# Designing a minibinder for the Gp77 phage protein

Target, Gp77 phage protein: MSDRQFQESKRIALQRQGWHCLRCGANIHDPSLWPGRSGHHRQLRRRADPAVRDLPCNIVELCGSGTTGCHGWAHAHPAEAERFGYIIPSWRDPLSVPIRDWNGDWWWLLSDGTAQRLTQIEIIEWQSDWKEQS

Starting binder: RRSPLDANSPPPNSLAAIVARPFNRFLSRVSPYLSRAERSALTAAYERFAAEAKRIDERIARLERR

Modelled complex:
């Protein structure tokens, strides 16, 4: 089966992020330039709930591939990636886990492919919830 | 400082923004206690409501341009 939803969500993610890697802010307009760009599943593809796996709220665009760039970083440093919303454990939903961008700003990724900046109170709540879980 | 993501955000006073924020916060707090089926049901119900909110936002925006 074609991965039409995944490709659409990648396009949405690029537009949502202004064609910048979400984690480091690098310009990723030209995928032929090193290290390229790729779509990263926040709930990892093999473990993701099929209902959300390829939705725009689960997909972010990062520089690199699964072994290079910020995409490679997410796989190589899963605890840090989870802390900043780039990896989502199976008992959480992509709508319920915010993500931190290259400026240190936090965002809810919405189901329609838009993003909503967290308030200061929401950031404090999330960081408190994270500390209790760990 | 503005982010490119702000340009792709619902306006803060839109119905889409107003309904999304409490749901994101609610789901964040209850997710560890829910089954997958319960999360899916809540998310599906929310998505139906959010889609209608977005349609109403779009209608309001069109009317305000007139």

All structures here are computed rather than measured, and each effect on binding reflects a prediction model's assessment of the interface.

## The binder's N-terminus and central helix

Round 1 makes the binder replacements Ser3Met, Ala20Ser and Leu27Val, and predicted affinity decreases sharply. In the starting binder, Ser3 rests against target Trp107, Ala20 against target Leu110, and Leu27 against target Asp93 and Ser96. The model cannot place the variant reliably, so contacts do not identify the cause.

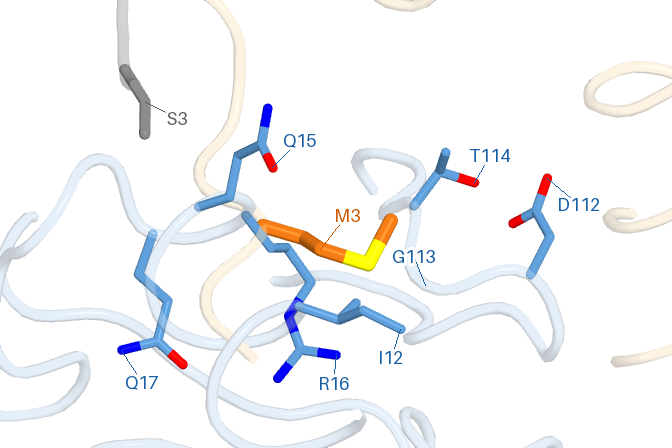
Ser3Met overlaid on the earlier pose near target Gln15, Arg16 and Gln17, with the old side chain gray, the new one orange and target residues blue. Throughout, dashed lines are the polar contacts of just the one model drawn; only those that persist from model to model count as bonds in the text.

Round 2 combines Asn24Phe, Arg29Lys and Ser31Asp, and predicted affinity is about the same. Binder Phe24 extends the contact with target Trp108 to Leu95 and Leu110. Binder positions 29 and 31, previously marginal, form salt bridges: Lys29 with target Glu125 and Asp129, and Asp31 with target Arg92. The added contacts bring no net benefit, so the starting binder remains the parent sequence, the best design so far.

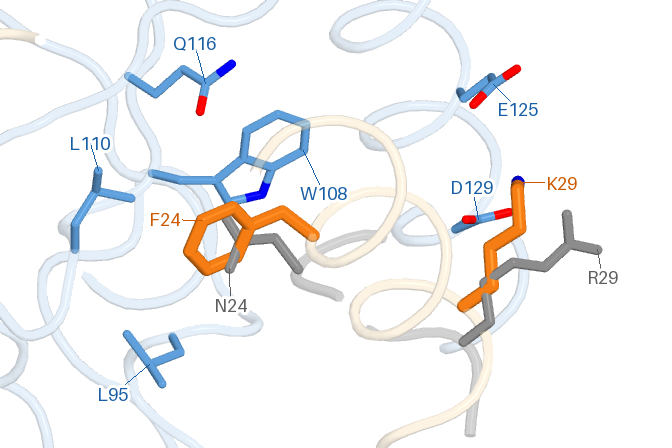
Asn24Phe and Arg29Lys with target Leu95, Trp108, Leu110, Glu125 and Asp129.

## Target backbone contacts and the pocket around binder Leu5

With Arg39Lys in round 3, the binder is less likely to bind, by the model. Binder Arg39 lies against target Trp91 and hydrogen bonds to the backbone of target Ser90 and Trp91. The variant has no dependable pose. Since lysine keeps the charge, arginine's flat, hydrogen-bonding guanidinium group is probably what matters.

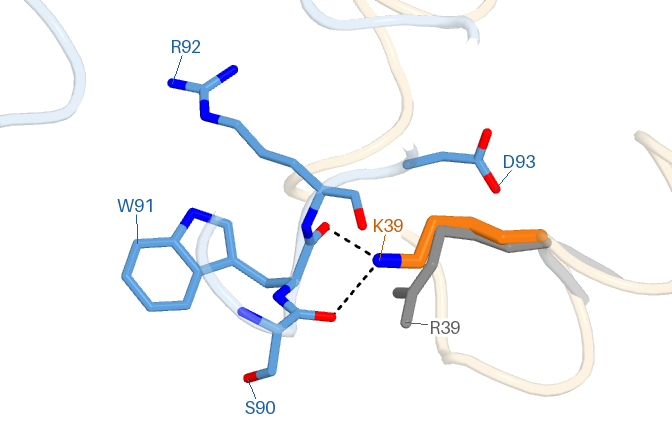
Arg39Lys beside target Ser90, Trp91, Arg92 and Asp93.

Round 4 tries Leu5Phe, and predicted affinity is far lower. Binder Leu5 nestles among target Arg16, Gln17, Leu22, Trp102, Trp107 and Ala115. A rigid aromatic ring may be too bulky for this pocket, though the new pose is too uncertain to confirm it.

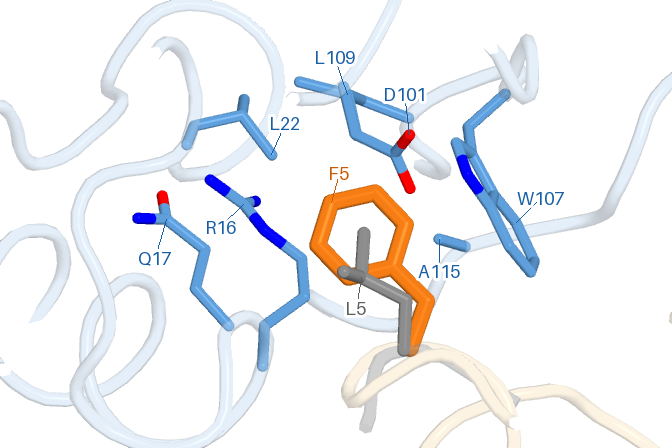
Leu5Phe among target Arg16, Gln17, Leu22, Trp107 and Ala115.

In round 5, Asn8Ser, Arg36Lys and Arg39Asp greatly decrease predicted affinity. In the parent sequence, Asn8 hydrogen bonds to the backbone of target Gln15 and Ala115, and Arg36 touches target Asp49. No trustworthy complex emerges for the variant. Losing binder Arg39 is a plausible contributor, given round 3, but the replacements cannot be separated.

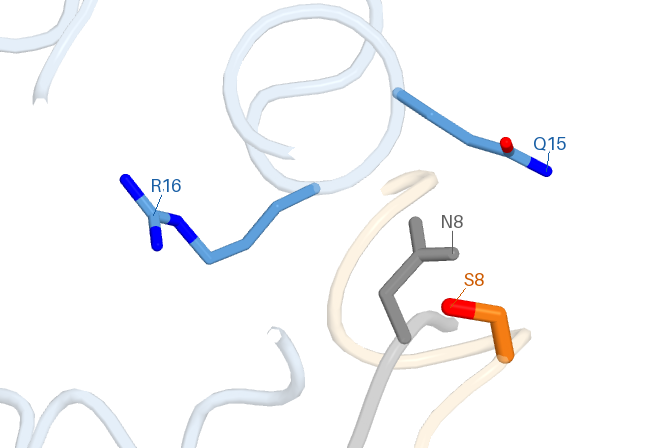
Asn8Ser superimposed on the earlier pose, with target Gln15 and Arg16.

## Charged partners along the central helix

Round 6 takes Arg29Lys alone, and predicted affinity increases. Binder Arg29 only grazes target Asp129, whereas lysine forms a salt bridge with it. The shorter side chain may position its charge better. Lys29 joins the parent sequence.

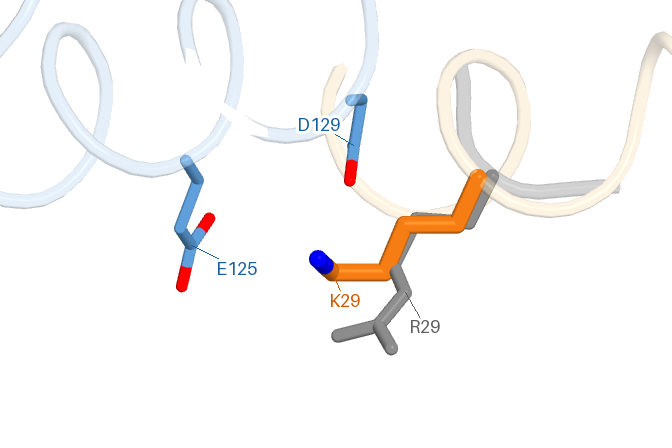
Arg29Lys with target Glu125 and Asp129.

Round 7 adds Ser31Asp, which makes the binder more likely to bind, by the model, and is also kept. Where serine made little contact, aspartate lies against target Arg92 and hydrogen bonds to target Ser96 and the Asp93 backbone. A carboxylate seems well suited to these hydrogen bond donors. The new parent sequence differs from the round 2 variant only at position 24, which suggests that Asn24Phe cancels the benefit of the other replacements.

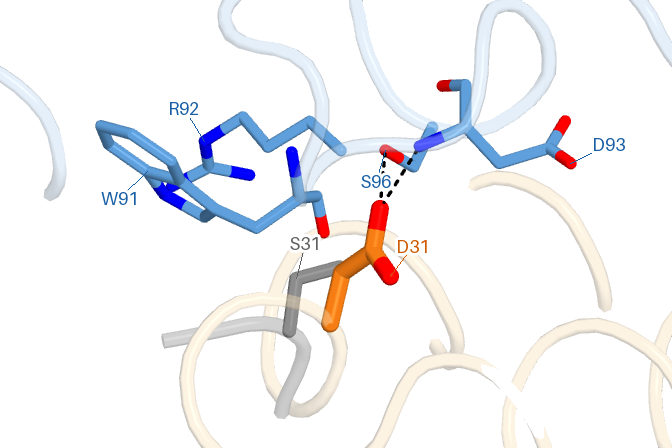
Ser31Asp with target Trp91, Arg92, Asp93 and Ser96.

## The surfaces around target Ala115 and Asp93

Round 8 introduces Leu5Phe, Ser9Ala and Asn24His, and predicted affinity is much lower. Binder Ser9 and Asn24 hydrogen bond to the target backbone at Ala115 and Leu95, respectively, while the variant cannot be positioned with confidence. Leu5Phe is already very costly alone, so this says little about the other two replacements.

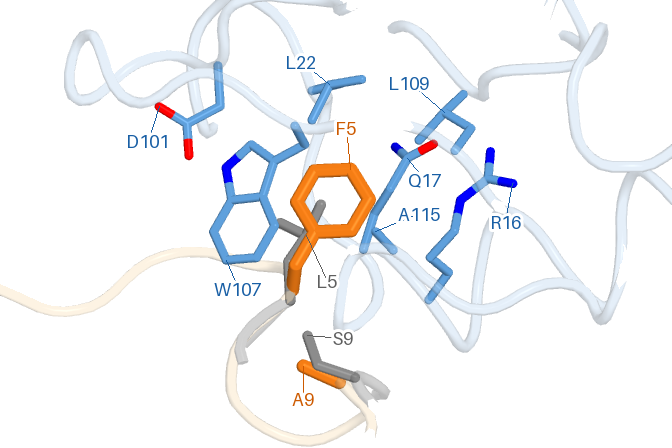
Leu5Phe and Ser9Ala near target Arg16, Leu22, Trp107 and Ala115.

Thr43Ile, in round 9, leaves predicted affinity essentially unchanged and is not kept. Binder Thr43 only brushes target Asp93 and Leu95. Isoleucine reaches that aspartate, but binder Leu27 and Arg39 lose contact with it. A hydrocarbon side chain probably offers little to a carboxylate.

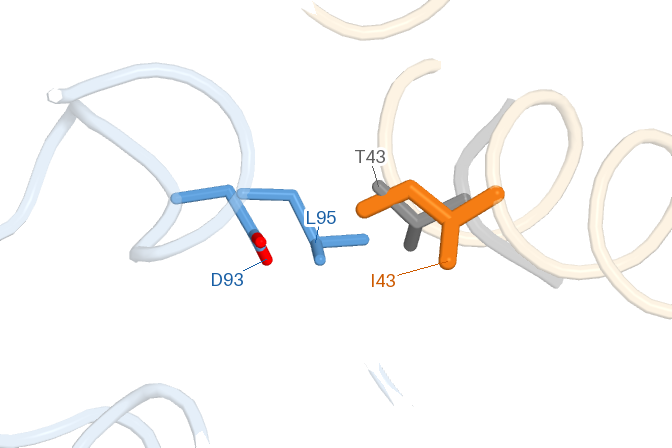
Thr43Ile beside target Asp93 and Leu95.

Round 10 brings Arg25Asn, Pro32Arg and Thr43Arg, and predicted affinity is higher. Binder Arg43 forms a salt bridge with target Asp93 and lies along target Val52 and Leu95, a setting that appears to suit its charged tip and long stem. Binder position 32 moves its contact from target Arg92 to Trp91, and position 25 trades salt bridges with target Glu122 and Glu125 for a hydrogen bond to Glu122.

Elsewhere on the binder, Phe23 meets target Leu95, Asp31 gains a salt bridge with target Arg92, and Lys29 switches from target Asp129 to Glu125. No single replacement can take the credit, and all three enter the parent sequence.

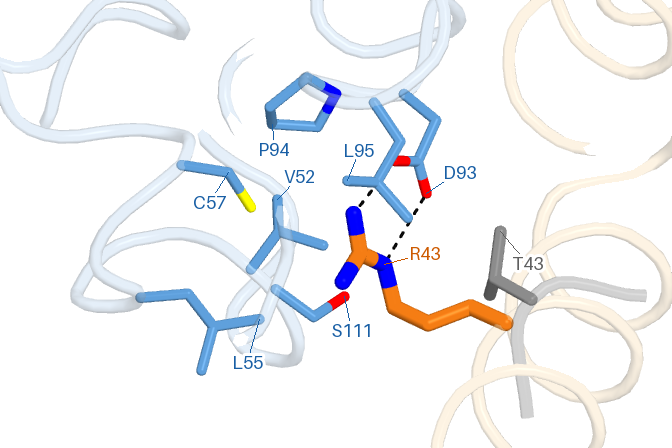
Thr43Arg with target Val52, Asp93 and Leu95.

## The binder's first helix and the target's acidic helix

In round 11, Ser3Pro, Asn25Gly and Lys29Gly make the binder far less likely to bind, by the model. Binder position 3 leaves target Trp107, and neighboring Pro4 leaves target Trp102. The glycines give up the hydrogen bond to target Glu122 and the salt bridge to target Glu125, and may also destabilize the binder's central helix. Any of these changes could contribute.

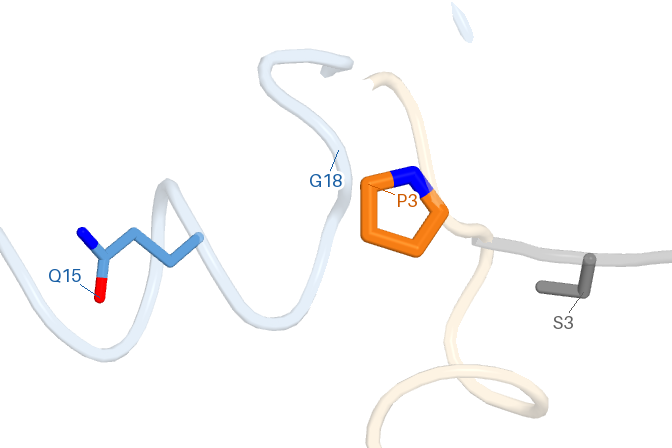
Ser3Pro near target Gln15 and Gly18, with the old binder overlaid on the new pose.

Round 12 tests Asp6Leu, Asn8Val and Lys29Ile, and predicted affinity decreases. Binder Leu6 touches target Trp107 and Arg117 but cannot keep aspartate's salt bridge to the arginine. Binder Val8 contacts target Arg16 and Thr114 without the earlier hydrogen bonds to the target backbone, and binder Ile29 loses target Glu125. Nonpolar contact seems a poor substitute for this set of polar interactions.

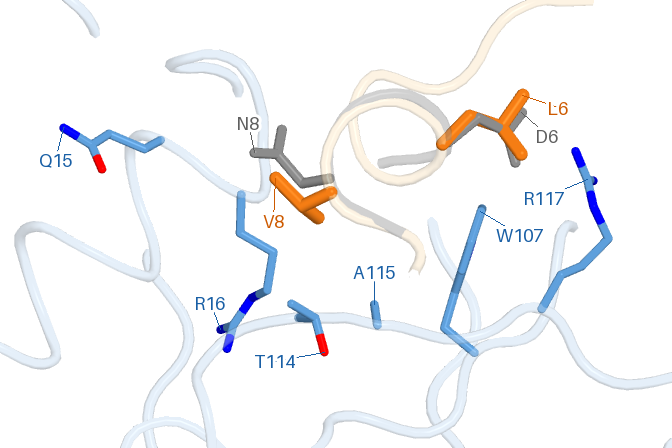
Asn8Val and Asp6Leu with target Arg16, Trp107, Thr114 and Arg117.

## Nonpolar contacts at target Leu22, Leu95 and Leu110

With Leu5Ile, Arg43Pro and Tyr46Arg in round 13, predicted affinity decreases steeply. The model finds no reliable arrangement, leaving only chemical inference. Isoleucine branches differently from the pocket-filling binder Leu5. Proline cannot form a salt bridge with target Asp93 and may kink the binder's third helix, while Arg46 puts a charge where tyrosine meets target Leu95.

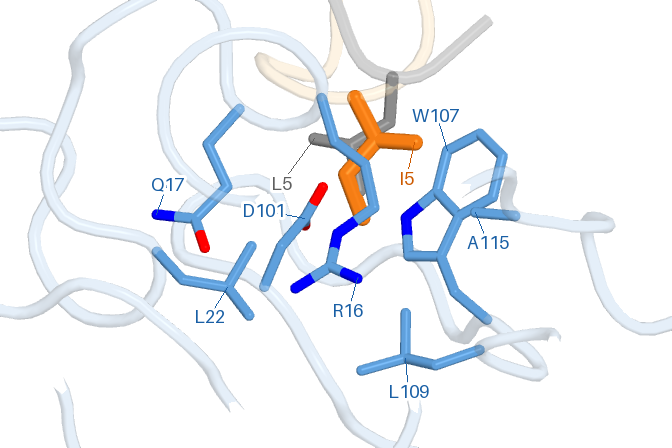
Leu5Ile among target Arg16, Gln17, Leu22 and Trp107.

Round 14 makes Ala20Ile, and predicted affinity is lower. Binder Ala20 fits against target Leu110, yet the larger isoleucine holds no lasting target contact. Binder Asn25 and Ser28 gain contact with target Trp108 but lose their hydrogen bonds to target Glu122 and Ser96, respectively. The extra bulk may shift how the helix sits.

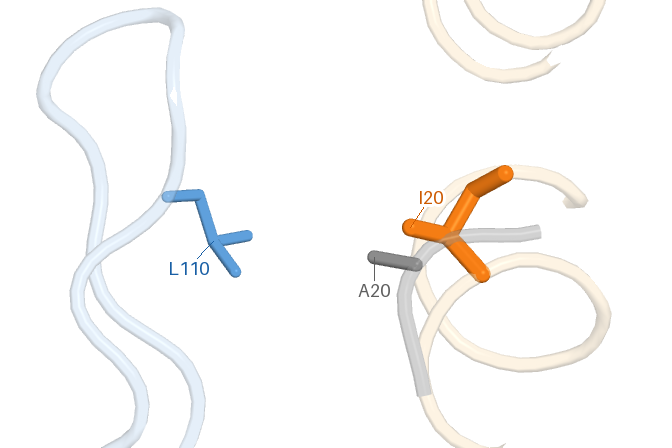
Ala20Ile beside target Leu110.

## The target strand from Ala115 to Arg117

Round 15 combines Asn8Tyr, Pro10Val and Arg21His, giving much lower predicted affinity. Binder Tyr8 loses the hydrogen bond to the target Gln15 backbone. Binder position 10 leaves target Leu110 for Gln116 and bonds to the target Ala115 backbone as binder Ser9 lets go of it. Binder His21 hydrogen bonds to target Gln116 and Glu122, but lacks arginine's salt bridge to Glu122 and its bond to the target Arg117 backbone. The new contacts apparently do not make up for the old.

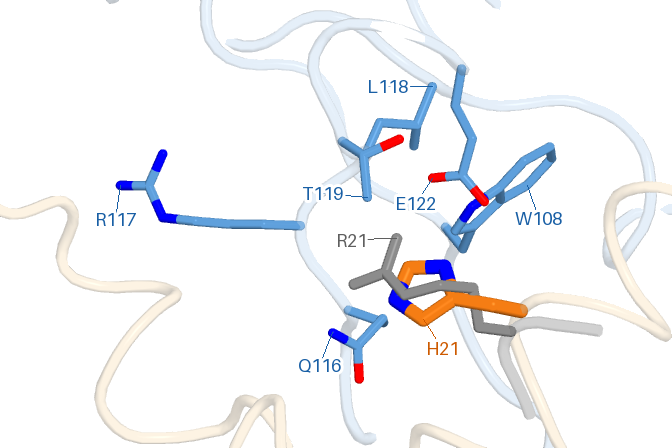
Arg21His with target Gln116, Arg117 and Glu122.

In round 16, Asp6Ile alone makes the binder far less likely to bind, by the model. Its contact with target Trp107 and salt bridge with target Arg117 disappear, leaving only a glancing touch on target Arg16. Binder Ser3 and Asn8 also lose contacts. Leucine at this position stays against the target in round 12, with a milder decline, so isoleucine's branching near the backbone may add to the cost of losing the charge.

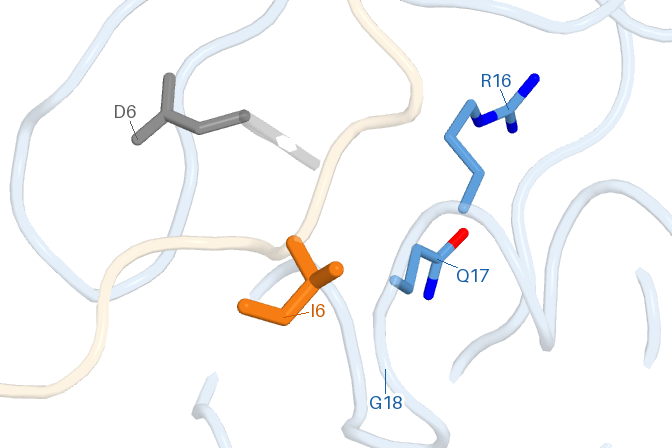
Asp6Ile near target Arg16, Gln17 and Gly18, with the old binder superimposed on the new pose.

## Between target Ser96 and Trp126

Round 17 tries Ser28Leu, and predicted affinity holds about level. Leucine reaches target Trp126 but gives up the hydrogen bonds to target Arg92 and Ser96, and binder Asp31 loses its salt bridge with target Arg92. The nonpolar gain may balance the polar losses. The parent sequence keeps Ser28.

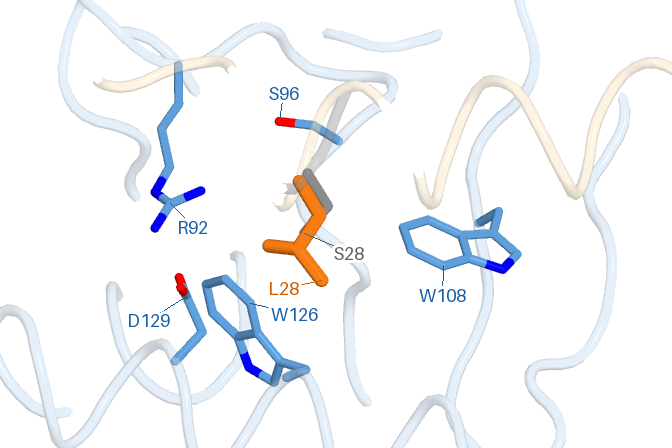
Ser28Leu with target Arg92, Ser96, Trp108 and Trp126.

## What the whole interface asks of a binder

The best design is the parent sequence from round 10, carrying Arg25Asn, Arg29Lys, Ser31Asp, Pro32Arg and Thr43Arg. Its predicted affinity is far higher than the starting binder's, and its interface is modelled with confidence.

Final binder: RRSPLDANSPPPNSLAAIVARPFNNFLSKVDRYLSRAERSALRAAYERFAAEAKRIDERIARLERR

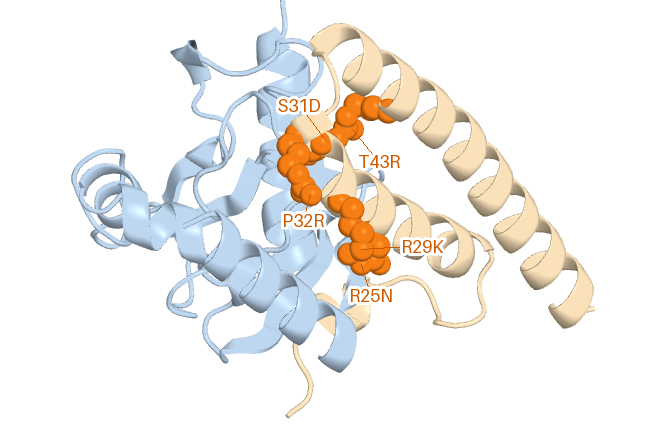
The final complex, with the target pale blue, the binder pale orange and side chains that differ from the start shown as orange spheres.

Near the binder's N-terminus, the predictions favor leucine at position 5, in the pocket lined by target Leu22, Trp102 and Trp107, and aspartate at 6, opposite target Arg117. Binder Asn8 and Arg21 supply hydrogen bonds that look worth keeping, though neither is tested alone.

Along the central helix, they favor small alanine at 20, asparagine over phenylalanine at 24, lysine at 29 facing the target's acidic helix, and aspartate at 31 beside target Arg92 and Ser96. On the third helix, they favor arginine at 39 against the target backbone. Binder Arg43, paired with target Asp93, is supported as part of a set with binder Asn25 and Arg32.

The predictions argue against extra bulk at binder positions 5 and 20, nonpolar residues at 6 and, less directly, glycine or proline within the longer helices. Larger hydrophobic side chains at 28 or 43 bring no predicted gain. By the model, this target prefers snug nonpolar contacts surrounded by well-placed charges and hydrogen bonds.